Side-chain swaps in a minibinder against PilX

The starting design was a 78-residue minibinder, two helices joined by a loop, modelled against a type 4 fimbrial biogenesis protein PilX N-terminal domain-containing protein from a Deltaproteobacteria bacterium. All structures and binding effects described here were computed, not measured.

Target sequence: MTAIGLLSIVLLGTAVGADRATRFTEYSKTAATALTLVQDESEQLMAAAAGSAALAAGAHGDASNPITSTGAAGGTYTRTWTVTSNSPTAGLLSINVQVAWNLYGSDYNVNQVVIRCTSAC

Starting binder sequence: SHRERVRAAMREVEEQNRRNKEQFQQHLEETAKAIRESGAGGLDDEEIERMMQQLEKKHEQAQKDLLERQERKLLAQQ

In silico complex, binder last:
């Protein structure tokens, strides 16, 4: 075994370890970003005027998907929400907000449910 | 009564969000486990756990504030 062979084995092992630590750090950062994007949309939908198109029953999504961490076009997050009328009870809208992303070949998502009055709150 | 209907609706929402959080945390733990099992050189177990707990705590506080505002608005409707 030459010194170059031993050095190559050590360098490959170190690179694999650093790659995995970087991956978990990136996962933590992307998950935190996704939670912020979910919260931002939830607050916007709760504040939206009654009769807004964003509150119509059914499926919705950001016009700029996939979005960046700030909601601009050209990112890696897909933000969608689904509005169910008269849920959990008559007079309310139930809204499930989801942010989905792919990291290192795996799909992740976070979801949050909020409710609001169907008419002006 | 209106108050009872609102509180029942809020309990349903809180339960669904609790299930959503549990699913997300399960995925996060599976990811951390896979990283730990793949070998040495990464973050230690305490650092991974700290990162996961900080993420959860931040999300729970923001969600709690949002849900409290939701309930207050709904109770004021009558």
């Amino acid at each position: 075994m030459t010194a170059i062979g031993l050095l190559s084995i050590v360098l490959l092992g170190t690179a694999v370890g650093a790659d995995r630590a970087t991956r978990f750090t990136e996962y933590s950062k992307t998950a935190a970003t996704a939670l912020t994007l979910v919260q931002d949309e939830s607050e916007q939908l709760m504040a939206a005027a009654a009769g807004s198109a964003a509150l119509a029953a059914g499926a919705h999504g950001d016009a700029s998907n996939p979005i960046t961490s700030t909601g601009a076009a050209g990112g890696t997050y897909t933000r969608t929400w689904t509005v169910t009328s008269n849920s959990p009870t008559a007079g309310l809208l139930s809204i499930n907000v989801q942010v989905a992303w792919n990291l290192y070949g795996s799909d992740y998502n976070v979801n949050q449910v909020v409710i609001r009055c169907t008419s002006a709150c | 009564s209106h108050r009872e209907r609102v509180r029942a609706a809020m309990r349903e929402v809180e339960e669904q969000n609790r299930r959503n959080k549990e699913q997300f945390q399960q995925h996060l733990e599976e990811t951390a486990k896979a990283i730990r099992e793949s070998g040495a050189g990464g973050l230690d177990d305490e650092e991974i756990e700290r990162m996961m707990q900080q993420l959860e705590k931040k999300h729970e506080q923001a969600q709690k504030d949002l849900l409290e505002r939701q309930e207050r608005k709904l109770l004021a409707q009558q």

The binder's first helix ran from target Pro88, along the strand bearing Val113 and Ile115, to target Tyr27. Its middle gathered around target Phe24, and its second helix returned past target Leu35, Glu43 and Met46. Each design below was made from the best so far, called the parent sequence. Swaps always name binder residues.

Design 1. Ile48Met changed a second-helix residue that rested on target Phe24. In the prediction, the swap appeared neutral, and the parent sequence stayed. Methionine reached the same ring, suggesting that a flexible hydrophobic chain could replace a branched one.

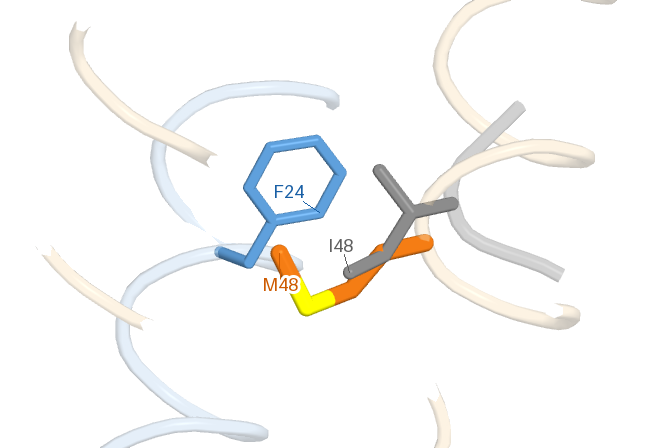
Ile48Met beside target Phe24, with the old side chain gray, the new one orange and target residues blue. In every panel, a dashed line is a polar contact in that particular model; only those that persist from model to model count as bonds in the text.

Design 2. Ile48Val shortened that same contact with target Phe24 by a carbon. The swap left the modelled interaction essentially alone and was not kept. Valine still met the ring, so the position seemed to accept hydrophobic side chains of several sizes.

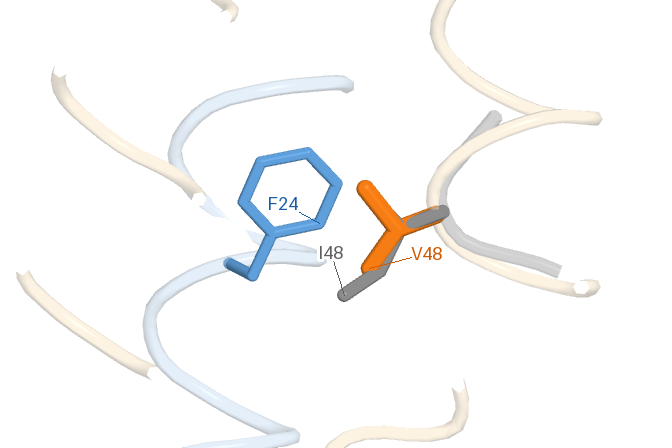
Ile48Val beside target Phe24.

Design 3. Glu12Met/Val13Thr/Leu74Lys altered residues lying against target Pro88, Val113/Ile115 and Ile115/Arg116, respectively. Following these swaps, the target was predicted to be bound far worse than by the parent sequence. No reliable pose emerged. Placing a hydroxyl and a charge beside hydrophobic target Ile115 may have been costly, but no swap was tested alone.

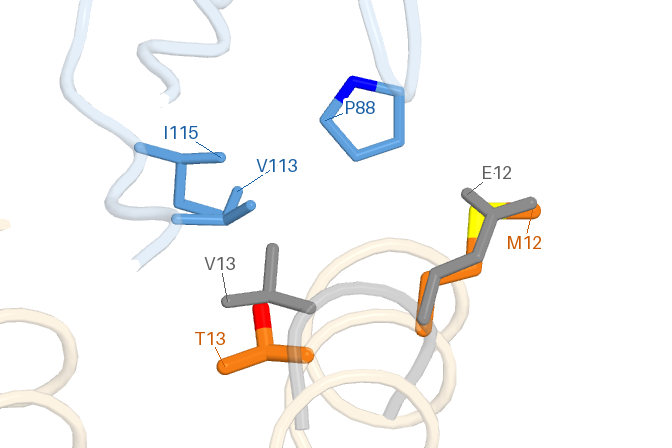
Val13Thr and Glu12Met, overlaid on the earlier pose, with target Pro88, Val113 and Ile115.

Design 4. Glu12Leu removed a charge from the first-helix residue touching target Pro88. Under this swap, computed binding was about the same, and the parent sequence stood. Leucine only grazed the proline, so its hydrophobic surface probably went unused.

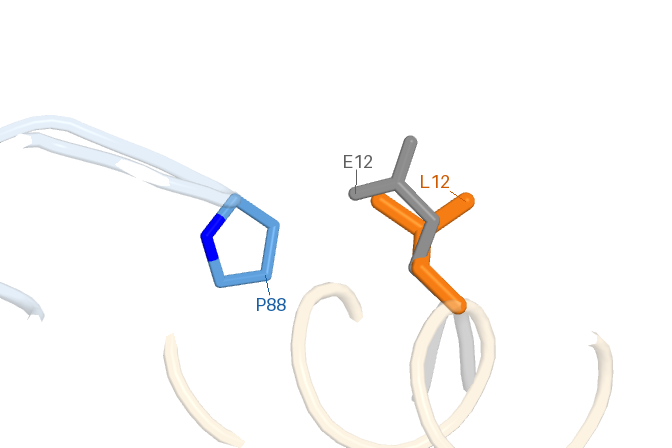
Glu12Leu beside target Pro88.

Design 5. Leu28Ile moved the branch point of a side chain lying on target Tyr27. Against the parent sequence, it likely tied on predicted binding and was set aside. Isoleucine kept the contact. Binder Phe24 and Lys58 also reached target Leu35 and Ala32, to no evident benefit.

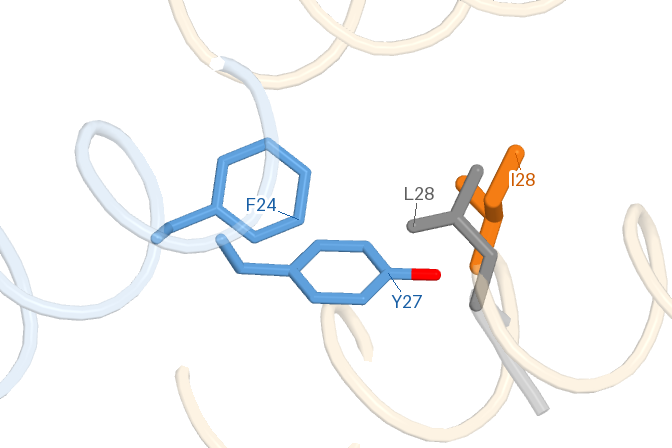
Leu28Ile with target Phe24 and Tyr27.

Design 6. Ser38Ile/Gln70Glu replaced a serine hydrogen-bonded to target Arg20 and a glutamine that lay on target Met46, Val114 and Ile115, bonding to the Ile115 backbone. As a result, predicted affinity decreased. Ile38 spread over target Val16, Gly17 and Arg20, and Glu70 stayed against Met46, but both hydrogen bonds vanished. Glutamate lacks glutamine's amide donor, which may explain part of the loss.

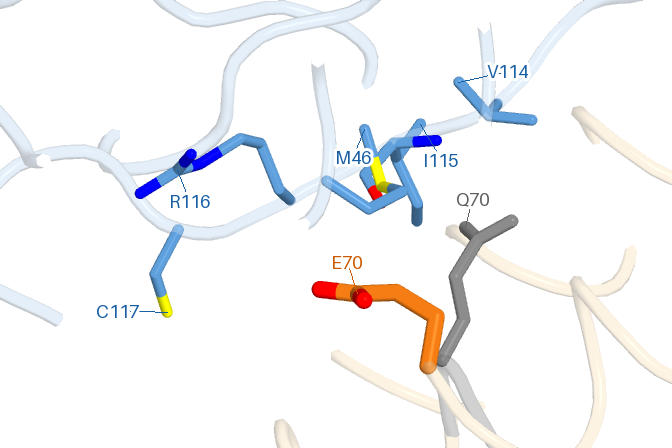
Gln70Glu with target Met46, Val114, Ile115 and Arg116.

Design 7. Met10Val/Phe24Tyr/Leu28Ala changed first-helix residues touching target Ile115, Ala31/Val110 and Tyr27, respectively. In the model, the set appeared to compromise binding. Val10 hardly reached Ile115 and Tyr24 lost Ala31, although Ala28 still met Tyr27. Thinner hydrophobic packing was a plausible cause, with the blame undivided.

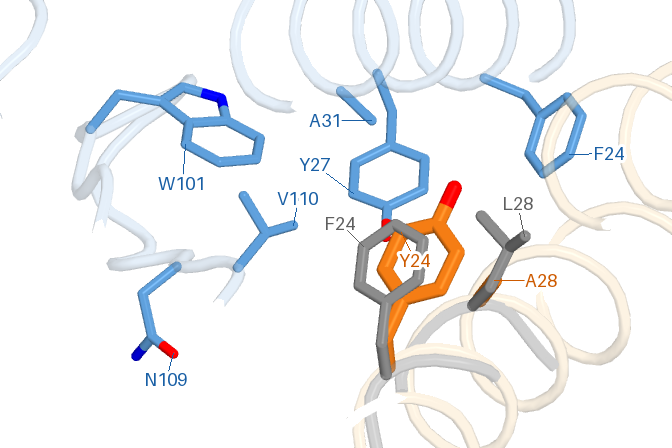
Phe24Tyr and Leu28Ala with target Tyr27, Ala31, Trp101 and Val110.

Design 8. Asn20Met/Leu74Ser replaced an asparagine against target Asn111 and a leucine against target Ile115 and Arg116. The pair greatly weakened the predicted interaction, leaving no trustworthy pose. As in design 3, binder Leu74 had become polar, hinting that its hydrophobic cover mattered, though losing Asn20 could also have been responsible.

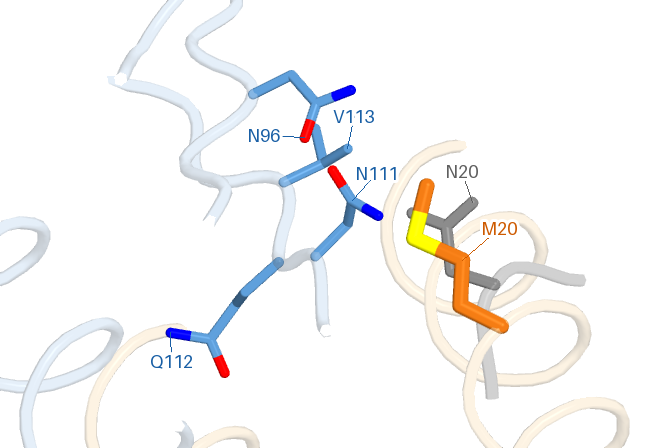
Asn20Met with target Asn96, Asn111, Gln112 and Val113.

Design 9. His27Arg lengthened a first-helix residue that only brushed target Tyr27. Following this swap, the target was expected to be bound better, and the design became the parent sequence. Arginine lay against target Tyr108 and hydrogen-bonded to the backbone of target Asp107. Its long stem and terminal donors probably reached a strand that histidine could not.

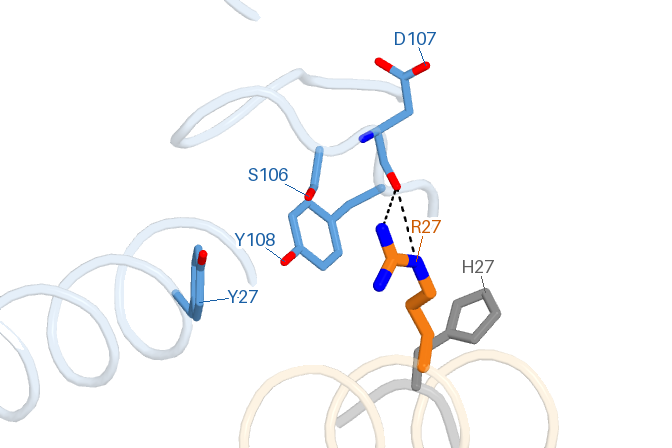
His27Arg with target Tyr27, Asp107 and Tyr108.

Design 10. Asn17His/Phe24Gln/Met52Leu changed an asparagine bonded to the target Val113 backbone, a ring set among target Ala31, Trp101 and Val110, and a methionine on target Phe24. Under these swaps, predicted binding was far worse, and the model found no dependable pose. A polar amide seemed ill suited to the ring's hydrophobic surroundings, but the other swaps may have contributed.

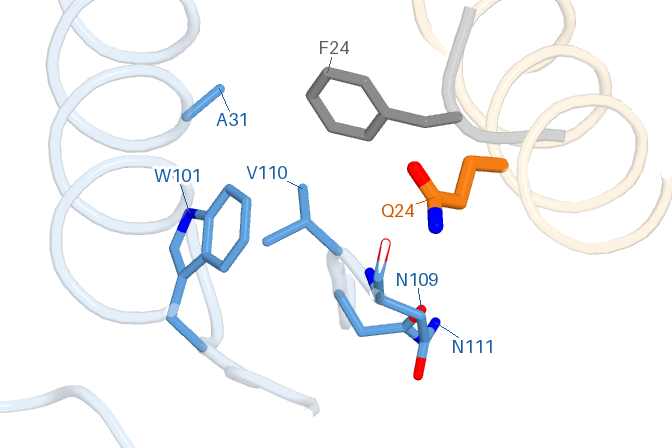
Phe24Gln with target Ala31, Trp101 and Val110.

Design 11. Thr31Phe/Ile35Trp/Met51Ser altered residues around target Phe24. Thr31 had touched target Tyr27 and bonded to Tyr108, Ile35 had met target Arg20, Phe24 and Tyr27, and Met51 had covered target Phe24, Thr25 and Ser28. Against the parent sequence, the trio likely lost on predicted binding. Both new rings met target Phe24, but neither kept Tyr27, the Tyr108 bond disappeared, and Ser51 only skimmed Ser28. Added bulk apparently failed to replace those contacts.

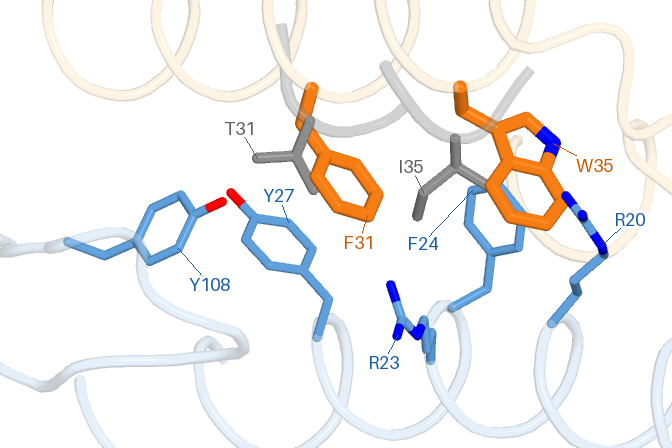
Thr31Phe and Ile35Trp with target Arg20, Phe24, Tyr27 and Tyr108.

Design 12. Leu55Pro/Gln70Lys changed a second-helix leucine on target Ser28, Ala31 and Ala32, and the glutamine bonded to the target Ile115 backbone. As a result, computed affinity fell sharply. Pro55 retained both alanines, while Lys70 touched target Met46 and Arg116 but lost the bond, as glutamate had. Proline also strains helices, so either swap could have done the damage.

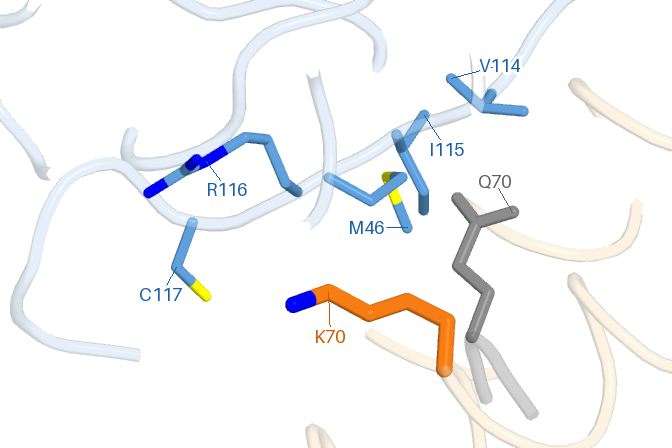
Gln70Lys with target Met46, Ile115 and Arg116.

Design 13. Asp44Thr changed a loop residue with no lasting target contact. By the prediction, it appeared neutral and was not retained. Threonine also stayed clear of the target, and new contacts from binder Ser38 and Leu43 brought no evident gain.

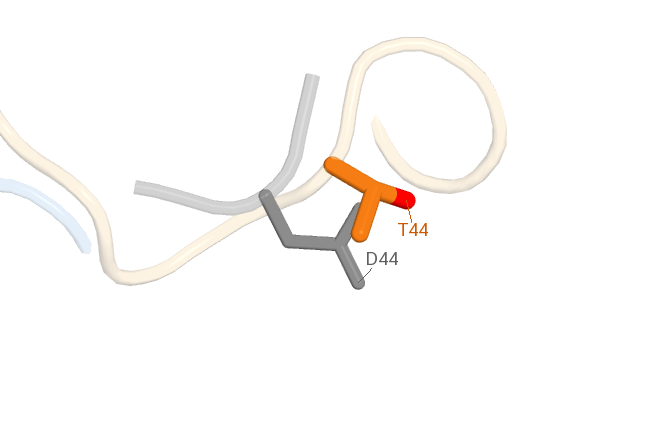
Asp44Thr, with no target residue near enough to draw.

Design 14. Glu12Tyr/Val13Met/Lys58Ala replaced a glutamate now just grazing target Pro88, a valine on target Val113 and Ile115, and a lysine brushing target Ala32 and Thr36. The set strengthened the modelled interaction, and all three swaps entered the parent sequence. Tyr12 spanned Pro88 and Ile115, Met13 kept Ile115, and Ala58 made no stable contact. A broad ring may have covered this patch better than leucine did in design 4, although its share was not isolated.

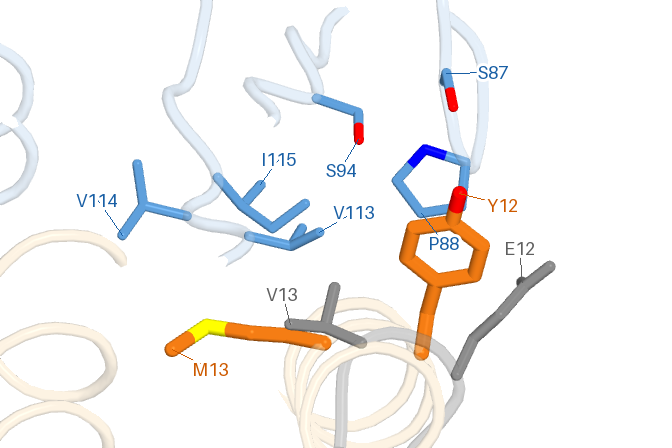
Val13Met and Glu12Tyr with target Pro88, Val113 and Ile115.

Design 15. Ala62Met/Gln77Asp changed second-helix residues, one scarcely reaching target Gln39 and the other lying on target Cys117. Following the pair, the target was predicted to be bound better, and both swaps were carried forward. Met62 settled against target Leu35 and Gln39, while Asp77 kept Cys117. Filling the space beyond alanine was the likelier explanation, though the swaps were never separated.

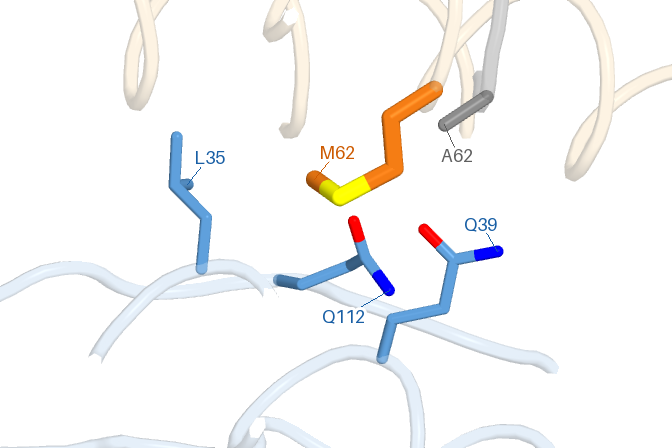
Ala62Met with target Leu35, Gln39 and Gln112.

Design 16. Leu28Val/Thr31Glu/Leu66Ser changed a leucine now grazing target Phe24, the threonine on target Tyr27 and Tyr108, and a leucine against target Met46, Gln112 and Val114. Under these swaps, predicted binding was worse. Val28 met Tyr27, and Glu31 preserved the Tyr108 bond while adding target Phe24. Ser66 bonded to Gln112 but gave up Met46 and Val114, probably a poor exchange.

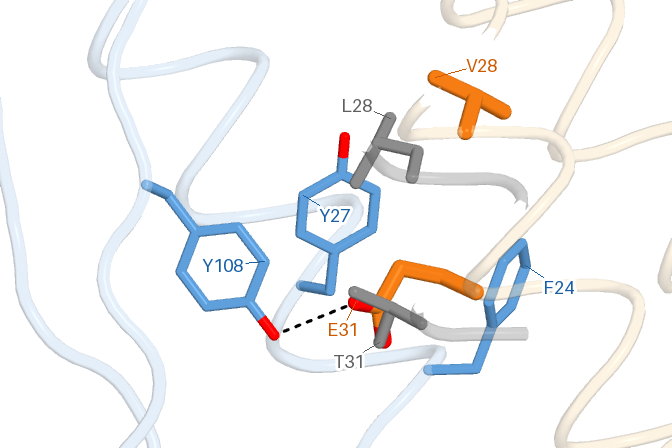
Thr31Glu and Leu28Val with target Phe24, Tyr27 and Tyr108.

Design 17. Leu28Val/Arg69Lys repeated the valine swap near target Phe24 and replaced the arginine salt-bridged to target Glu43. Against the parent sequence, the pair likely tied in the model and was dropped. Val28 again met target Tyr27, and lysine kept the salt bridge, suggesting that either positive side chain served.

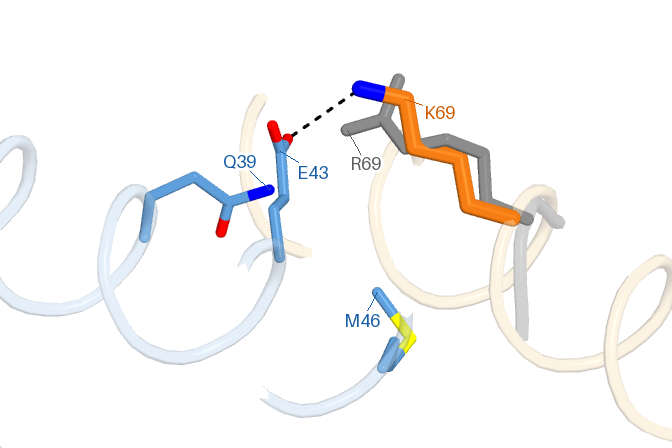
Arg69Lys with target Gln39, Glu43 and Met46.

Design 18. Asn17Gln/Thr31Glu altered the asparagine that touched target Gln112 and bonded to the Val113 backbone, along with the threonine bonded to target Tyr108. Predicted affinity held, and the parent sequence remained. Glu31 kept its bond, but Gln17 lost steady contact, so the Asn17 bond seemed dispensable here. With Leu28Val and Thr31Glu each tolerated in other company, Leu66Ser became the main suspect in design 16.

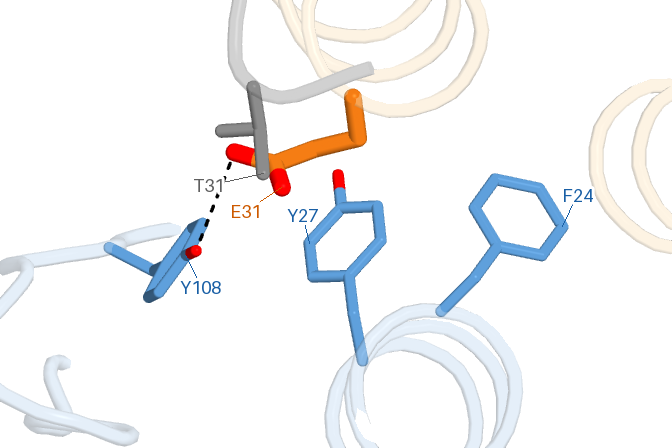
Thr31Glu with target Phe24, Tyr27 and Tyr108.

Design 19. Arg5Lys/Thr31Glu/Ile35Val changed an arginine bonded to the target Ala90 backbone, the threonine bonded to target Tyr108, and the isoleucine on target Arg20, Phe24 and Tyr27. In the prediction, the set appeared neutral and was not adopted. Lys5 kept its bond and added target Ala120 and Cys121, and Glu31 behaved as before. Val35 lost Tyr27 and binder Met13 left the target's strand, so gains and losses may have cancelled.

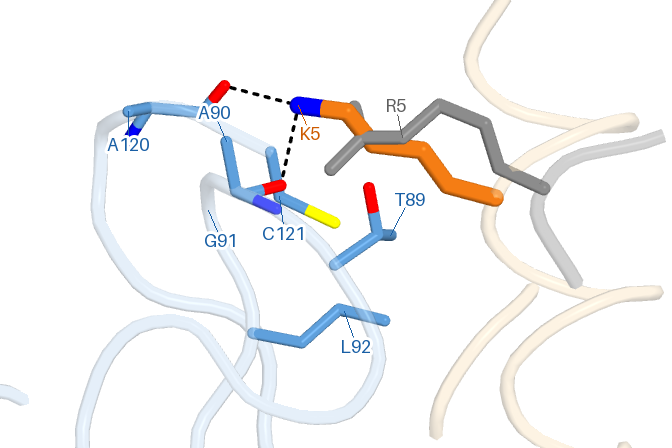
Arg5Lys with target Ala90, Ala120 and Cys121.

The best overall was design 15, carrying Glu12Tyr/Val13Met/His27Arg/Lys58Ala/Ala62Met/Gln77Asp. Its interface was modelled with confidence, and its predicted binding was far better than that of the starting design.

Final binder sequence: SHRERVRAAMRYMEEQNRRNKEQFQQRLEETAKAIRESGAGGLDDEEIERMMQQLEKAHEQMQKDLLERQERKLLADQ

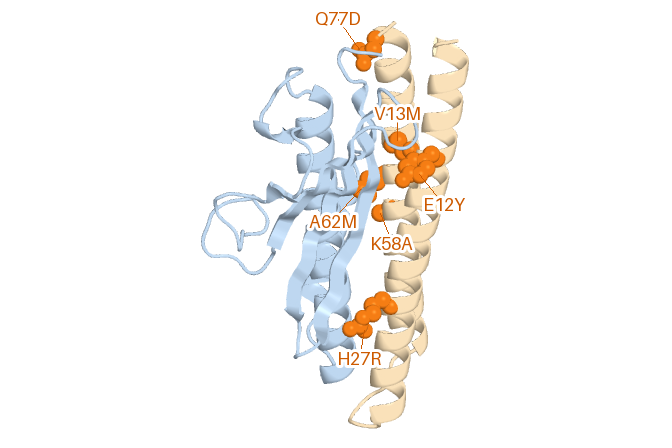
The whole final complex, with the target pale blue, the binder pale orange and side chains that differ from the start as orange spheres.

The predictions favored a hydrophobic core: binder Phe24 among target Ala31, Trp101 and Val110, binder Leu66 on target Met46 and Val114, binder Leu74 on target Ile115, and nonpolar side chains around target Phe24, with latitude at binder position 48. They also favored longer reach, most clearly binder Arg27 toward target Asp107 and Tyr108, and probably Tyr12 over target Pro88 and Met62 over target Leu35. Among polar contacts, the favored designs kept glutamine at binder position 70 for the target Ile115 backbone, a positive charge at 69 for target Glu43, and a hydrogen-bonding side chain at 31 for target Tyr108.

The changes to avoid, all inferred from combined swaps, were polar residues at binder positions 24, 51, 66 and 74, a charge at 70, large rings at 31 and 35, and proline within the second helix.